Client: Which surface of the target, a bacterial Lcl C-terminal domain-containing protein, does my 91-residue minibinder cover?

The target sequence is MRQMLRMIFGCVAVGTLVLASGPARAQTTSNGPYYATPSWDQKLDCTTMATCPRFIVLLNWSSAAVLDRETGLVWERSPANTGGPNGNGSQTWLGAQSYCNQLNLGNRKGWHLPTIQELASLVDGDPANISAPKLPPGHPFMGVQPATFYWSATSNAADAGSAWGLGFLHGEVFDVAKTYADLVWCVRGGQGVDPQ

The starting binder is DERRRLLKELHRTVNEANQKNDEKSKAEAAKKADEIFDKLGEDSAEHVFSGYSGPGVIGEEFYKKVREKLKDSKYAKQLDDVYDSWKELNA

Co-folded model of the target and the binder:
Amino acid sequence: MRQMLRMIFGCVAVGTLVLASGPARAQTTSNGPYYATPSWDQKLDCTTMATCPRFIVLLNWSSAAVLDRETGLVWERSPANTGGPNGNGSQTWLGAQSYCNQLNLGNRKGWHLPTIQELASLVDGDPANISAPKLPPGHPFMGVQPATFYWSATSNAADAGSAWGLGFLHGEVFDVAKTYADLVWCVRGGQGVDPQ
Amino acid sequence: DERRRLLKELHRTVNEANQKNDEKSKAEAAKKADEIFDKLGEDSAEHVFSGYSGPGVIGEEFYKKVREKLKDSKYAKQLDDVYDSWKELNA
């Protein structure tokens, strides 16, 4: 009986896997460079999004996080839309930093407020994409506000009282006073998914 | 430049309206947003429809006014998506 249970759990992804008492499911990891999928099992058909997906929902993180295989970053799947001083998920710049630094999503810590470059990497570059939010077609994110600015951790070097934010209507980068409230989309490094 | 100054003033007014959360402050923010949109046009849409102000700035009357001005714009569909998202969050 216990050996059959362990053999069933043995179908879970290899590596530093520790058999858990929770639901048996495959761990999703990526060991590739920032701009590509892991090379050691690269036999995917990349002619469609269905066969070569950029975004992977991490089932072993309770489907609450998304790996971006292009950057190796892990994002909140559903950025907060409640809480904060305005009740809508927005925070001051320091509040946004604190929110991400305290986040325990998918039983993982190490979340941070993205740099402006990290945040901008999510904007779809195709000028024909007129969707709001302007994210790559077929993305798995939920609750992303289409016209509201999201904080970055990047201060405006020319105006230290402001930091850069990004709006997902068309990807505008704009500096906002750090005492104002903007939305928060936390990200973390790809530890175990970017072993370079 | 003039665009950046006007948009920073809009953000300040919206932030104050959110903090006070009264009908007078929301009306002032909506008026500022309307003036900014009339002056800067559709390239200000992202700032004008920002969720900073909540329902008072984006409310249905303001949306209808701006939507008519944008009827032939490439942003018309995106504005519909913004309004639908706002309605869902405030339902």

Consultant: It covers the strand bearing the target's Glu172, Phe174 and Asp175, plus nearby loops, using helices 1, 3 and 5. Every structure and effect I describe is computed, not measured. Edited residues are always the binder's, and the partners they touch are the target's.

Client: Tyr52 in helix 3 has no lasting contact with the target. What happens to predicted binding with Tyr52 to Phe?

Consultant: It probably stays level. Phe makes no lasting contact either, so the hydroxyl seems dispensable. The starting design remains the current lead.

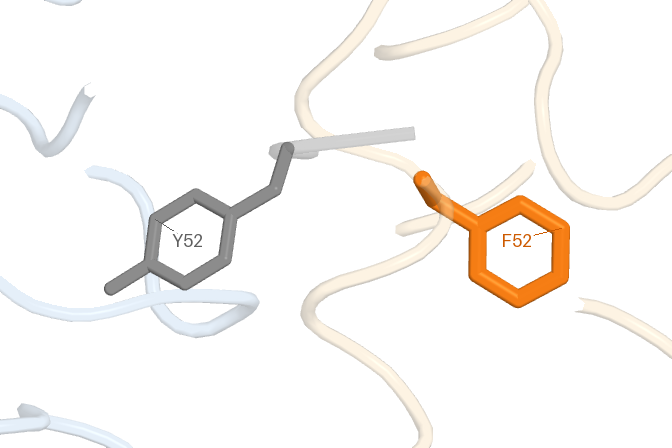
Tyr52 to Phe, with the old side chain gray and the new one orange; target residues, blue in close-ups, are too distant to appear here. Throughout, dashed lines are the polar contacts of just the one model drawn; only those that persist from model to model count as bonds in the text.

Client: Arg3 in helix 1 forms a salt bridge with Glu172. Is the target predicted to be bound less tightly after Arg3 to Ser?

Consultant: Yes, much less tightly. Ser loses the bridge, the binder moves, and its Arg4 separates from Asp175. The long, positive side chain likely helps fix helix 1 against this acidic strand.

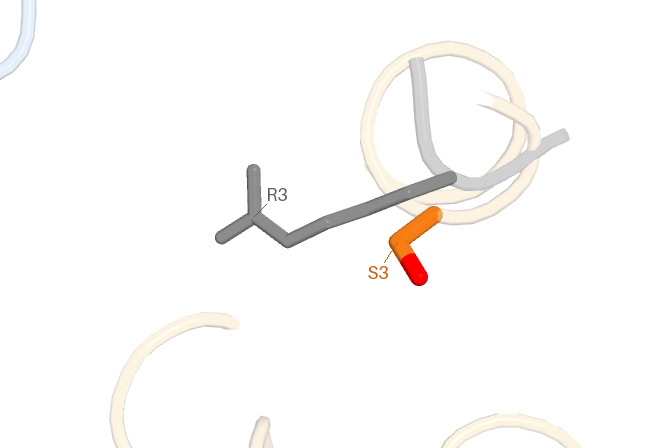
Arg3 to Ser, with no target residue near enough to show.

Client: Lys77 in helix 5 has no regular partner. Is the Lys77 to Leu variant predicted to bind more strongly?

Consultant: No, it appears comparable. Leu also stays off the target, which probably explains the indifference, although the binder's Glu46 loses a hydrogen bond to His170. The edit is not kept.

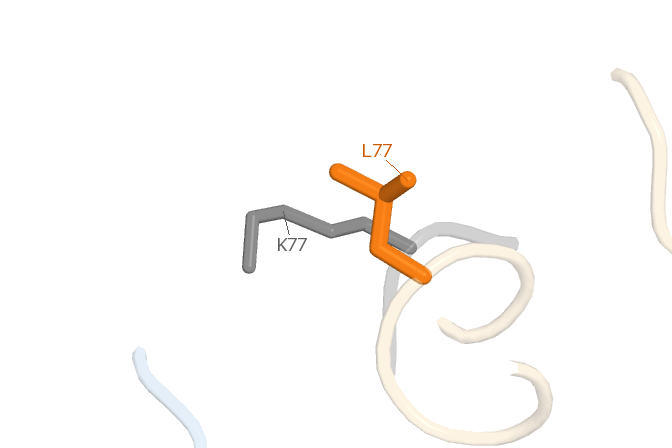
Lys77 to Leu, with no target residue in range.

Client: Tyr75 in helix 5 rests against His170. Is Tyr75 to Gly expected to keep, gain or lose binding?

Consultant: It is likely to lose binding. The ring contact vanishes, as do some contacts of the binder's Lys8 and Glu46. Gly leaves nothing to cover His170 and may also loosen the helix.

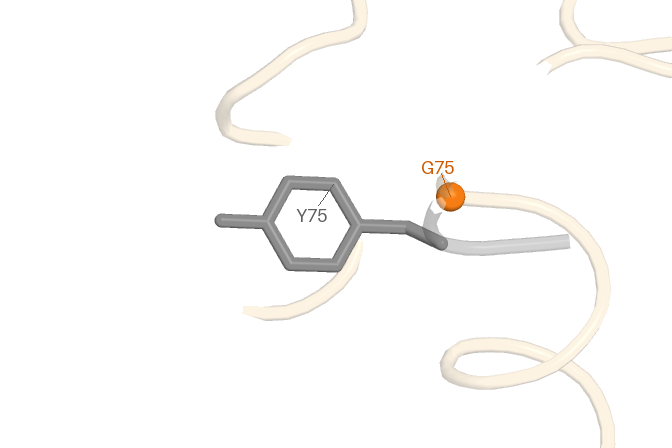
Tyr75 to Gly, with no target residue close by.

Client: His47 in helix 3 lies against Phe149, Glu172 and Phe174 and hydrogen-bonds to Glu172. What does His47 to Asn do to modelled binding?

Consultant: It probably deteriorates. Asn hydrogen-bonds to His170 and Glu172 but leaves both phenylalanines, and the binder repositions. Polar bonds apparently cannot replace a ring on this aromatic patch.

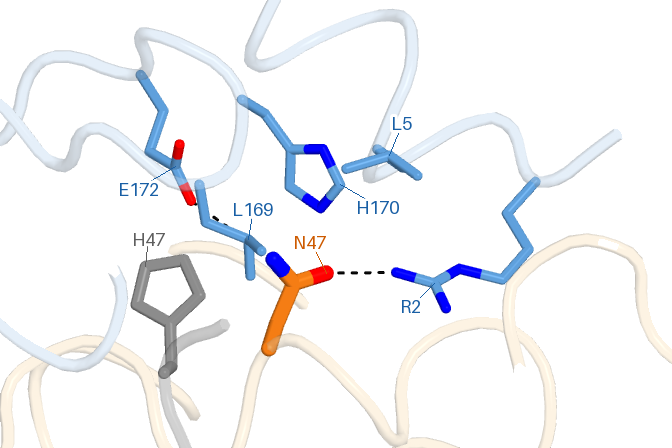
His47 to Asn, near the target's Leu169, His170 and Glu172.

Client: His11 in helix 1 nestles against Phe174 and Tyr180. Is a looser hold expected after His11 to Trp?

Consultant: Yes, a far looser one is predicted. No reliable arrangement of the complex emerges, so new contacts are unknown. Trp may simply be too large for the space.

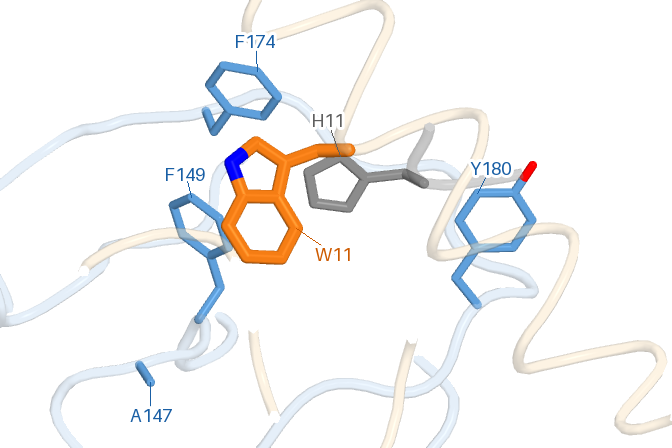
His11 to Trp, with the target's Phe149, Phe174 and Tyr180.

Client: Arg12 in helix 1 grazes Tyr180, while Lys77 is unpartnered. Is Arg12 to Lys together with Lys77 to Arg predicted to bind more strongly?

Consultant: No, it appears to bind more weakly. Lys12 settles against Tyr180 and Arg77 stays free, but the binder slides and its Arg4 loses Asp175. Both edits conserve charge, and I cannot assign the loss to either.

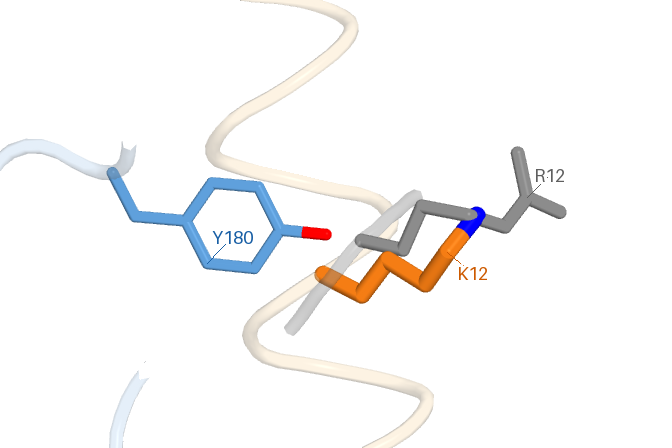
Arg12 to Lys, beside the target's Tyr180.

Client: Lys8 in helix 1 lies along Phe174, makes a salt bridge with Asp175 and hydrogen-bonds to its backbone. Should we expect Lys8 to Met to keep, gain or lose binding?

Consultant: It is likely to lose a great deal, and its placement becomes uncertain. Met offers a similar greasy stem but no charged tip, suggesting that the bonds to Asp175 matter.

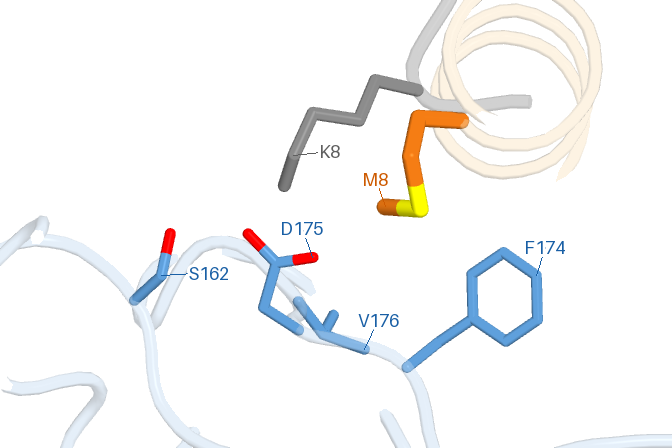
Lys8 to Met, with the target's Phe174, Asp175 and Val176.

Client: Arg4 in helix 1 pairs with Asp175. Glu46 in helix 3 touches Phe149, Gly167, Leu169 and His170, and hydrogen-bonds to His170 and the backbone of Phe168 and Leu169, despite the like charge of nearby Glu172. What is predicted for Arg4 to Asp with Glu46 to Tyr?

Consultant: Binding probably deteriorates sharply, with no trustworthy fit. Asp could repel Asp175, and Tyr could disrupt the hydrogen bonds to the loop. Either or both may be responsible.

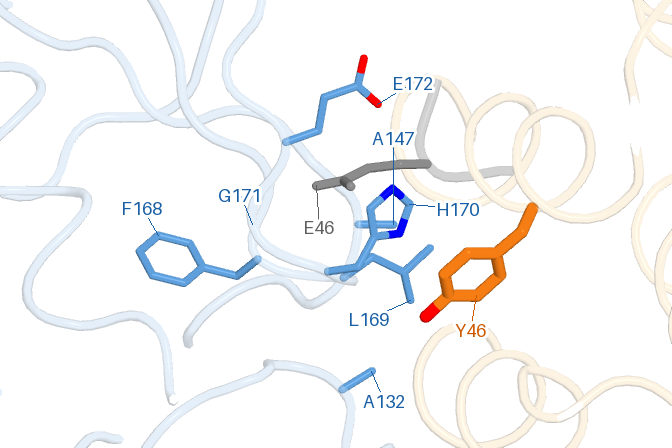
Glu46 to Tyr, near the target's Phe168, Leu169, His170 and Glu172.

Client: Back to Arg3 and its bridge to Glu172: is binding predicted to be less tight after Arg3 to His?

Consultant: Yes, far less tight. As with Ser, the bridge disappears and the binder shifts. His is shorter than Arg and mostly neutral, so both results point to a need for reach and positive charge.

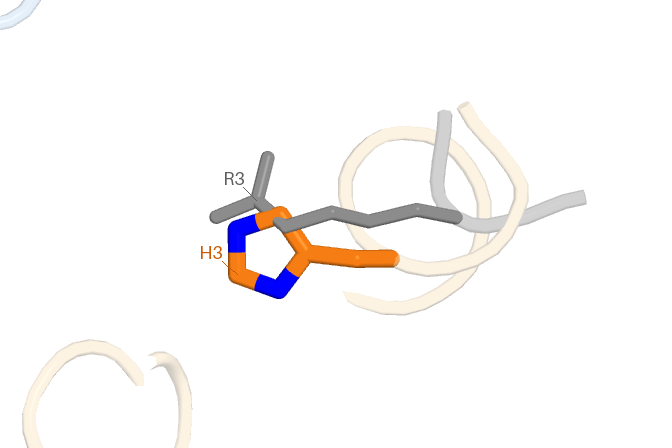
Arg3 to His, with no target residue within view.

Client: Ala45 in helix 3 just brushes Leu169. Is Ala45 to Pro predicted to bind more strongly?

Consultant: No, it appears much weaker. Pro still brushes Leu169, but the binder moves and its Glu46 leaves Phe149. Proline's rigid backbone may distort the helix beside that residue.

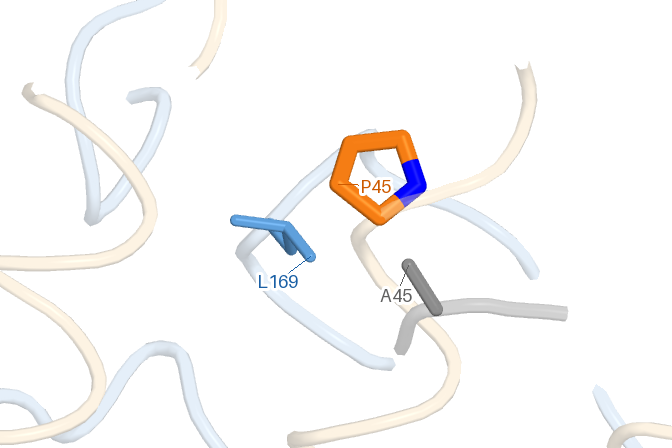
Ala45 to Pro, next to the target's Leu169.

Client: Gly54, in the loop after helix 3, has no stable contact. Is Gly54 to Phe expected to keep, gain or lose binding?

Consultant: It is likely to gain. Phe leans on Ala181, while the binder's Asn15 gains a hydrogen bond to that residue's backbone and Asn18 gains one to the target's Asn86. The ring plausibly fills unused space. This design becomes the current lead.

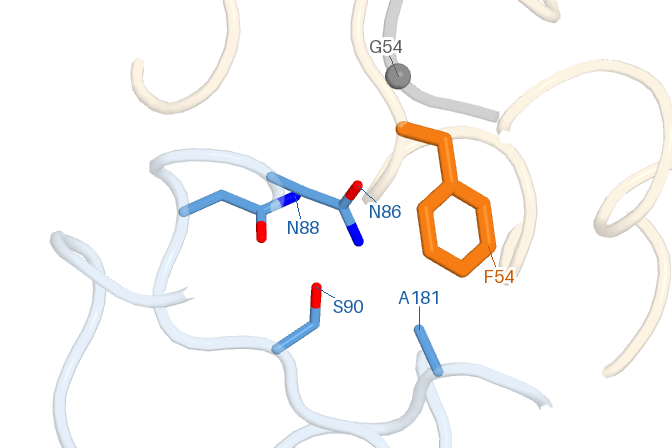
Gly54 to Phe, with the target's Asn86, Asn88, Ser90 and Ala181.

Client: In that lead, Gln19 in helix 1 skims Thr179. What happens to computed binding with Gln19 to Met?

Consultant: It probably deteriorates. Met only grazes the target's Asn86, and hydrogen bonds from the binder's Asn18 to Asn86 and Ser53 to Asn88 are lost. This polar edge may suit an amide better.

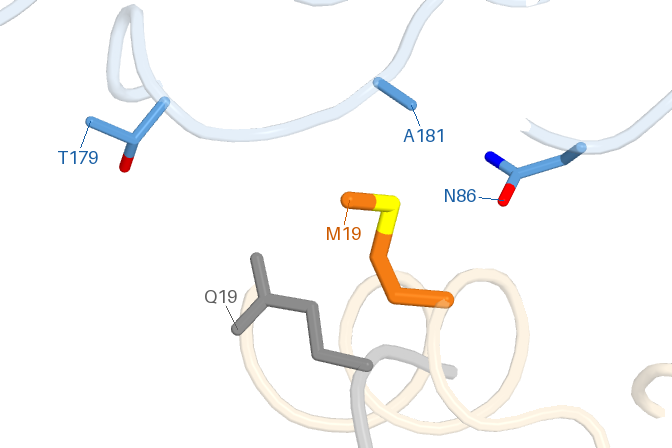
Gln19 to Met, near the target's Asn86, Thr179 and Ala181.

Client: In helix 3, Gly51 has no regular partner, while Ser53 touches and hydrogen-bonds to Thr148, and its backbone bonds to the target's Asn88. Is the target predicted to be held less tightly after Gly51 to Phe with Ser53 to Leu?

Consultant: No, more tightly. Leu53 keeps the backbone bond and trades Thr148 for Leu183, Phe51 finds no lasting partner, and the binder's Gln19 bonds to the Thr179 backbone. The leucine pairing could help, as could replacing a flexible glycine, but their shares are unknown. Both edits join Phe54 in the current lead.

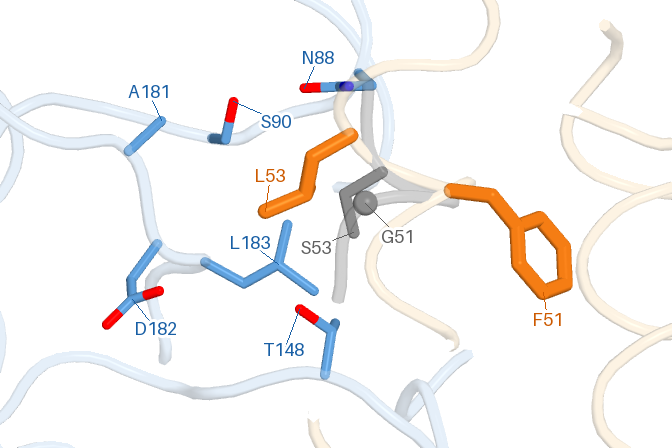
Ser53 to Leu and Gly51 to Phe, with the target's Asn88, Thr148, Ala181 and Leu183.

Client: Pro55, in the loop, makes no consistent contact. Is Pro55 to Gln predicted to bind more strongly?

Consultant: No, it appears far weaker. Gln scarcely reaches the target's Asn86, and the binder's Leu53 and Gln19 lose their hydrogen bonds. Proline may hold this loop in a useful shape.

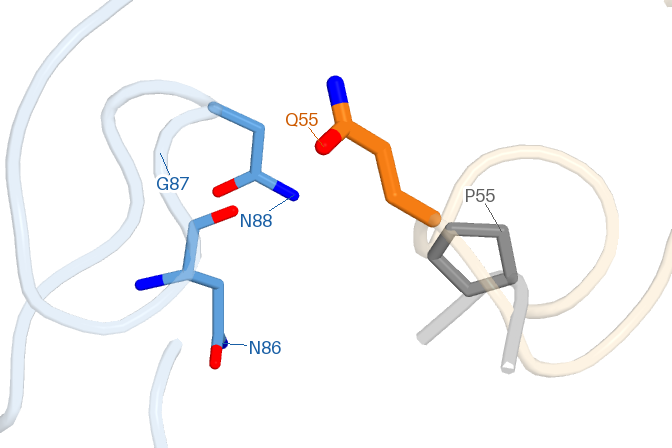
Pro55 to Gln, near the target's Asn86, Gly87 and Asn88.

Client: Glu16 in helix 1 lightly touches Tyr180. Is Glu16 to Lys expected to keep, gain or lose binding?

Consultant: It is likely to lose heavily. Lys finds no partner, the binder shifts, and its Lys8, Asn18 and Glu46 lose contacts. So faint an original contact does not explain the drop.

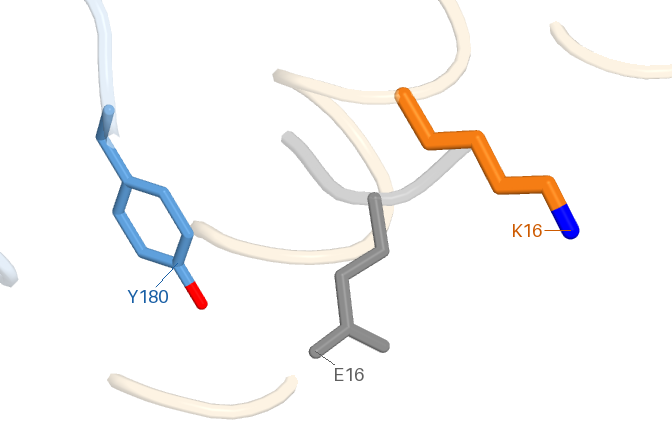
Glu16 to Lys, with the target's Tyr180.

Client: In the current lead, Tyr52 brushes Gln145, Pro146 and Thr148. What happens to predicted binding with Tyr52 to Glu?

Consultant: It probably deteriorates. Glu hydrogen-bonds to the target's Ser90 and meets Ala181, but sits near negative Asp182, and the binder's Asn18 and Gln19 lose hydrogen bonds. Since Phe was tolerated earlier, charge repulsion or loss of the ring may be the cause.

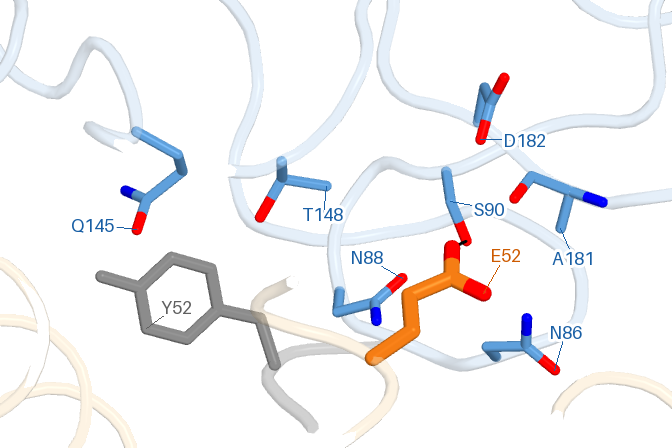
Tyr52 to Glu, with the target's Ser90, Ala181 and Asp182.

Client: Which design comes out best overall?

Consultant: The one carrying Gly51 to Phe, Ser53 to Leu and Gly54 to Phe. It has a confidently modelled interface and is predicted to bind far better than the start.

Its sequence is DERRRLLKELHRTVNEANQKNDEKSKAEAAKKADEIFDKLGEDSAEHVFSFYLFPGVIGEEFYKKVREKLKDSKYAKQLDDVYDSWKELNA

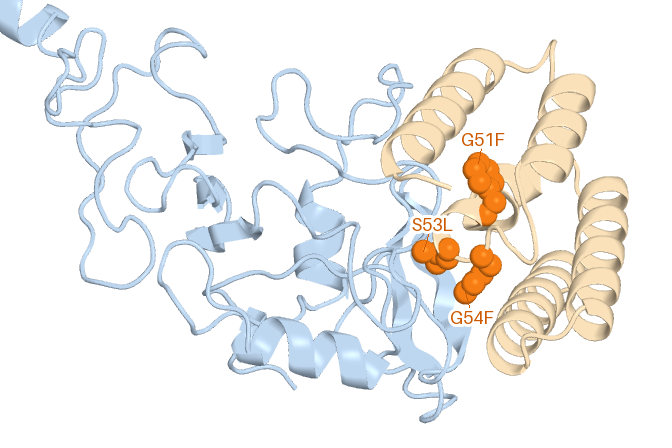
The final complex, with the target pale blue, the binder pale orange and the changed side chains as orange spheres.

Client: What does this target want from a binder?

Consultant: The predictions favor long, positive side chains at binder positions 3, 4 and 8, facing Glu172 and Asp175, although Arg4 is never edited alone. They favor modest rings at 11 and 47, against the aromatic patch of Phe149, Phe174 and Tyr180, and Tyr75 over His170. Glu46, also never edited alone, supplies hydrogen bonds to the backbone from Phe168 to His170.

Beyond that core, they favor hydrophobic bulk at 54 against Ala181, Leu53 against Leu183 in combination with Phe51, and polar Asn15, Asn18 and Gln19 along the loop edges. They argue against losing the positive charges at 3 and 8, enlarging His11, putting proline at 45 or removing it from 55, reversing the charge of Glu16, and placing an acid at 52 near Asp182.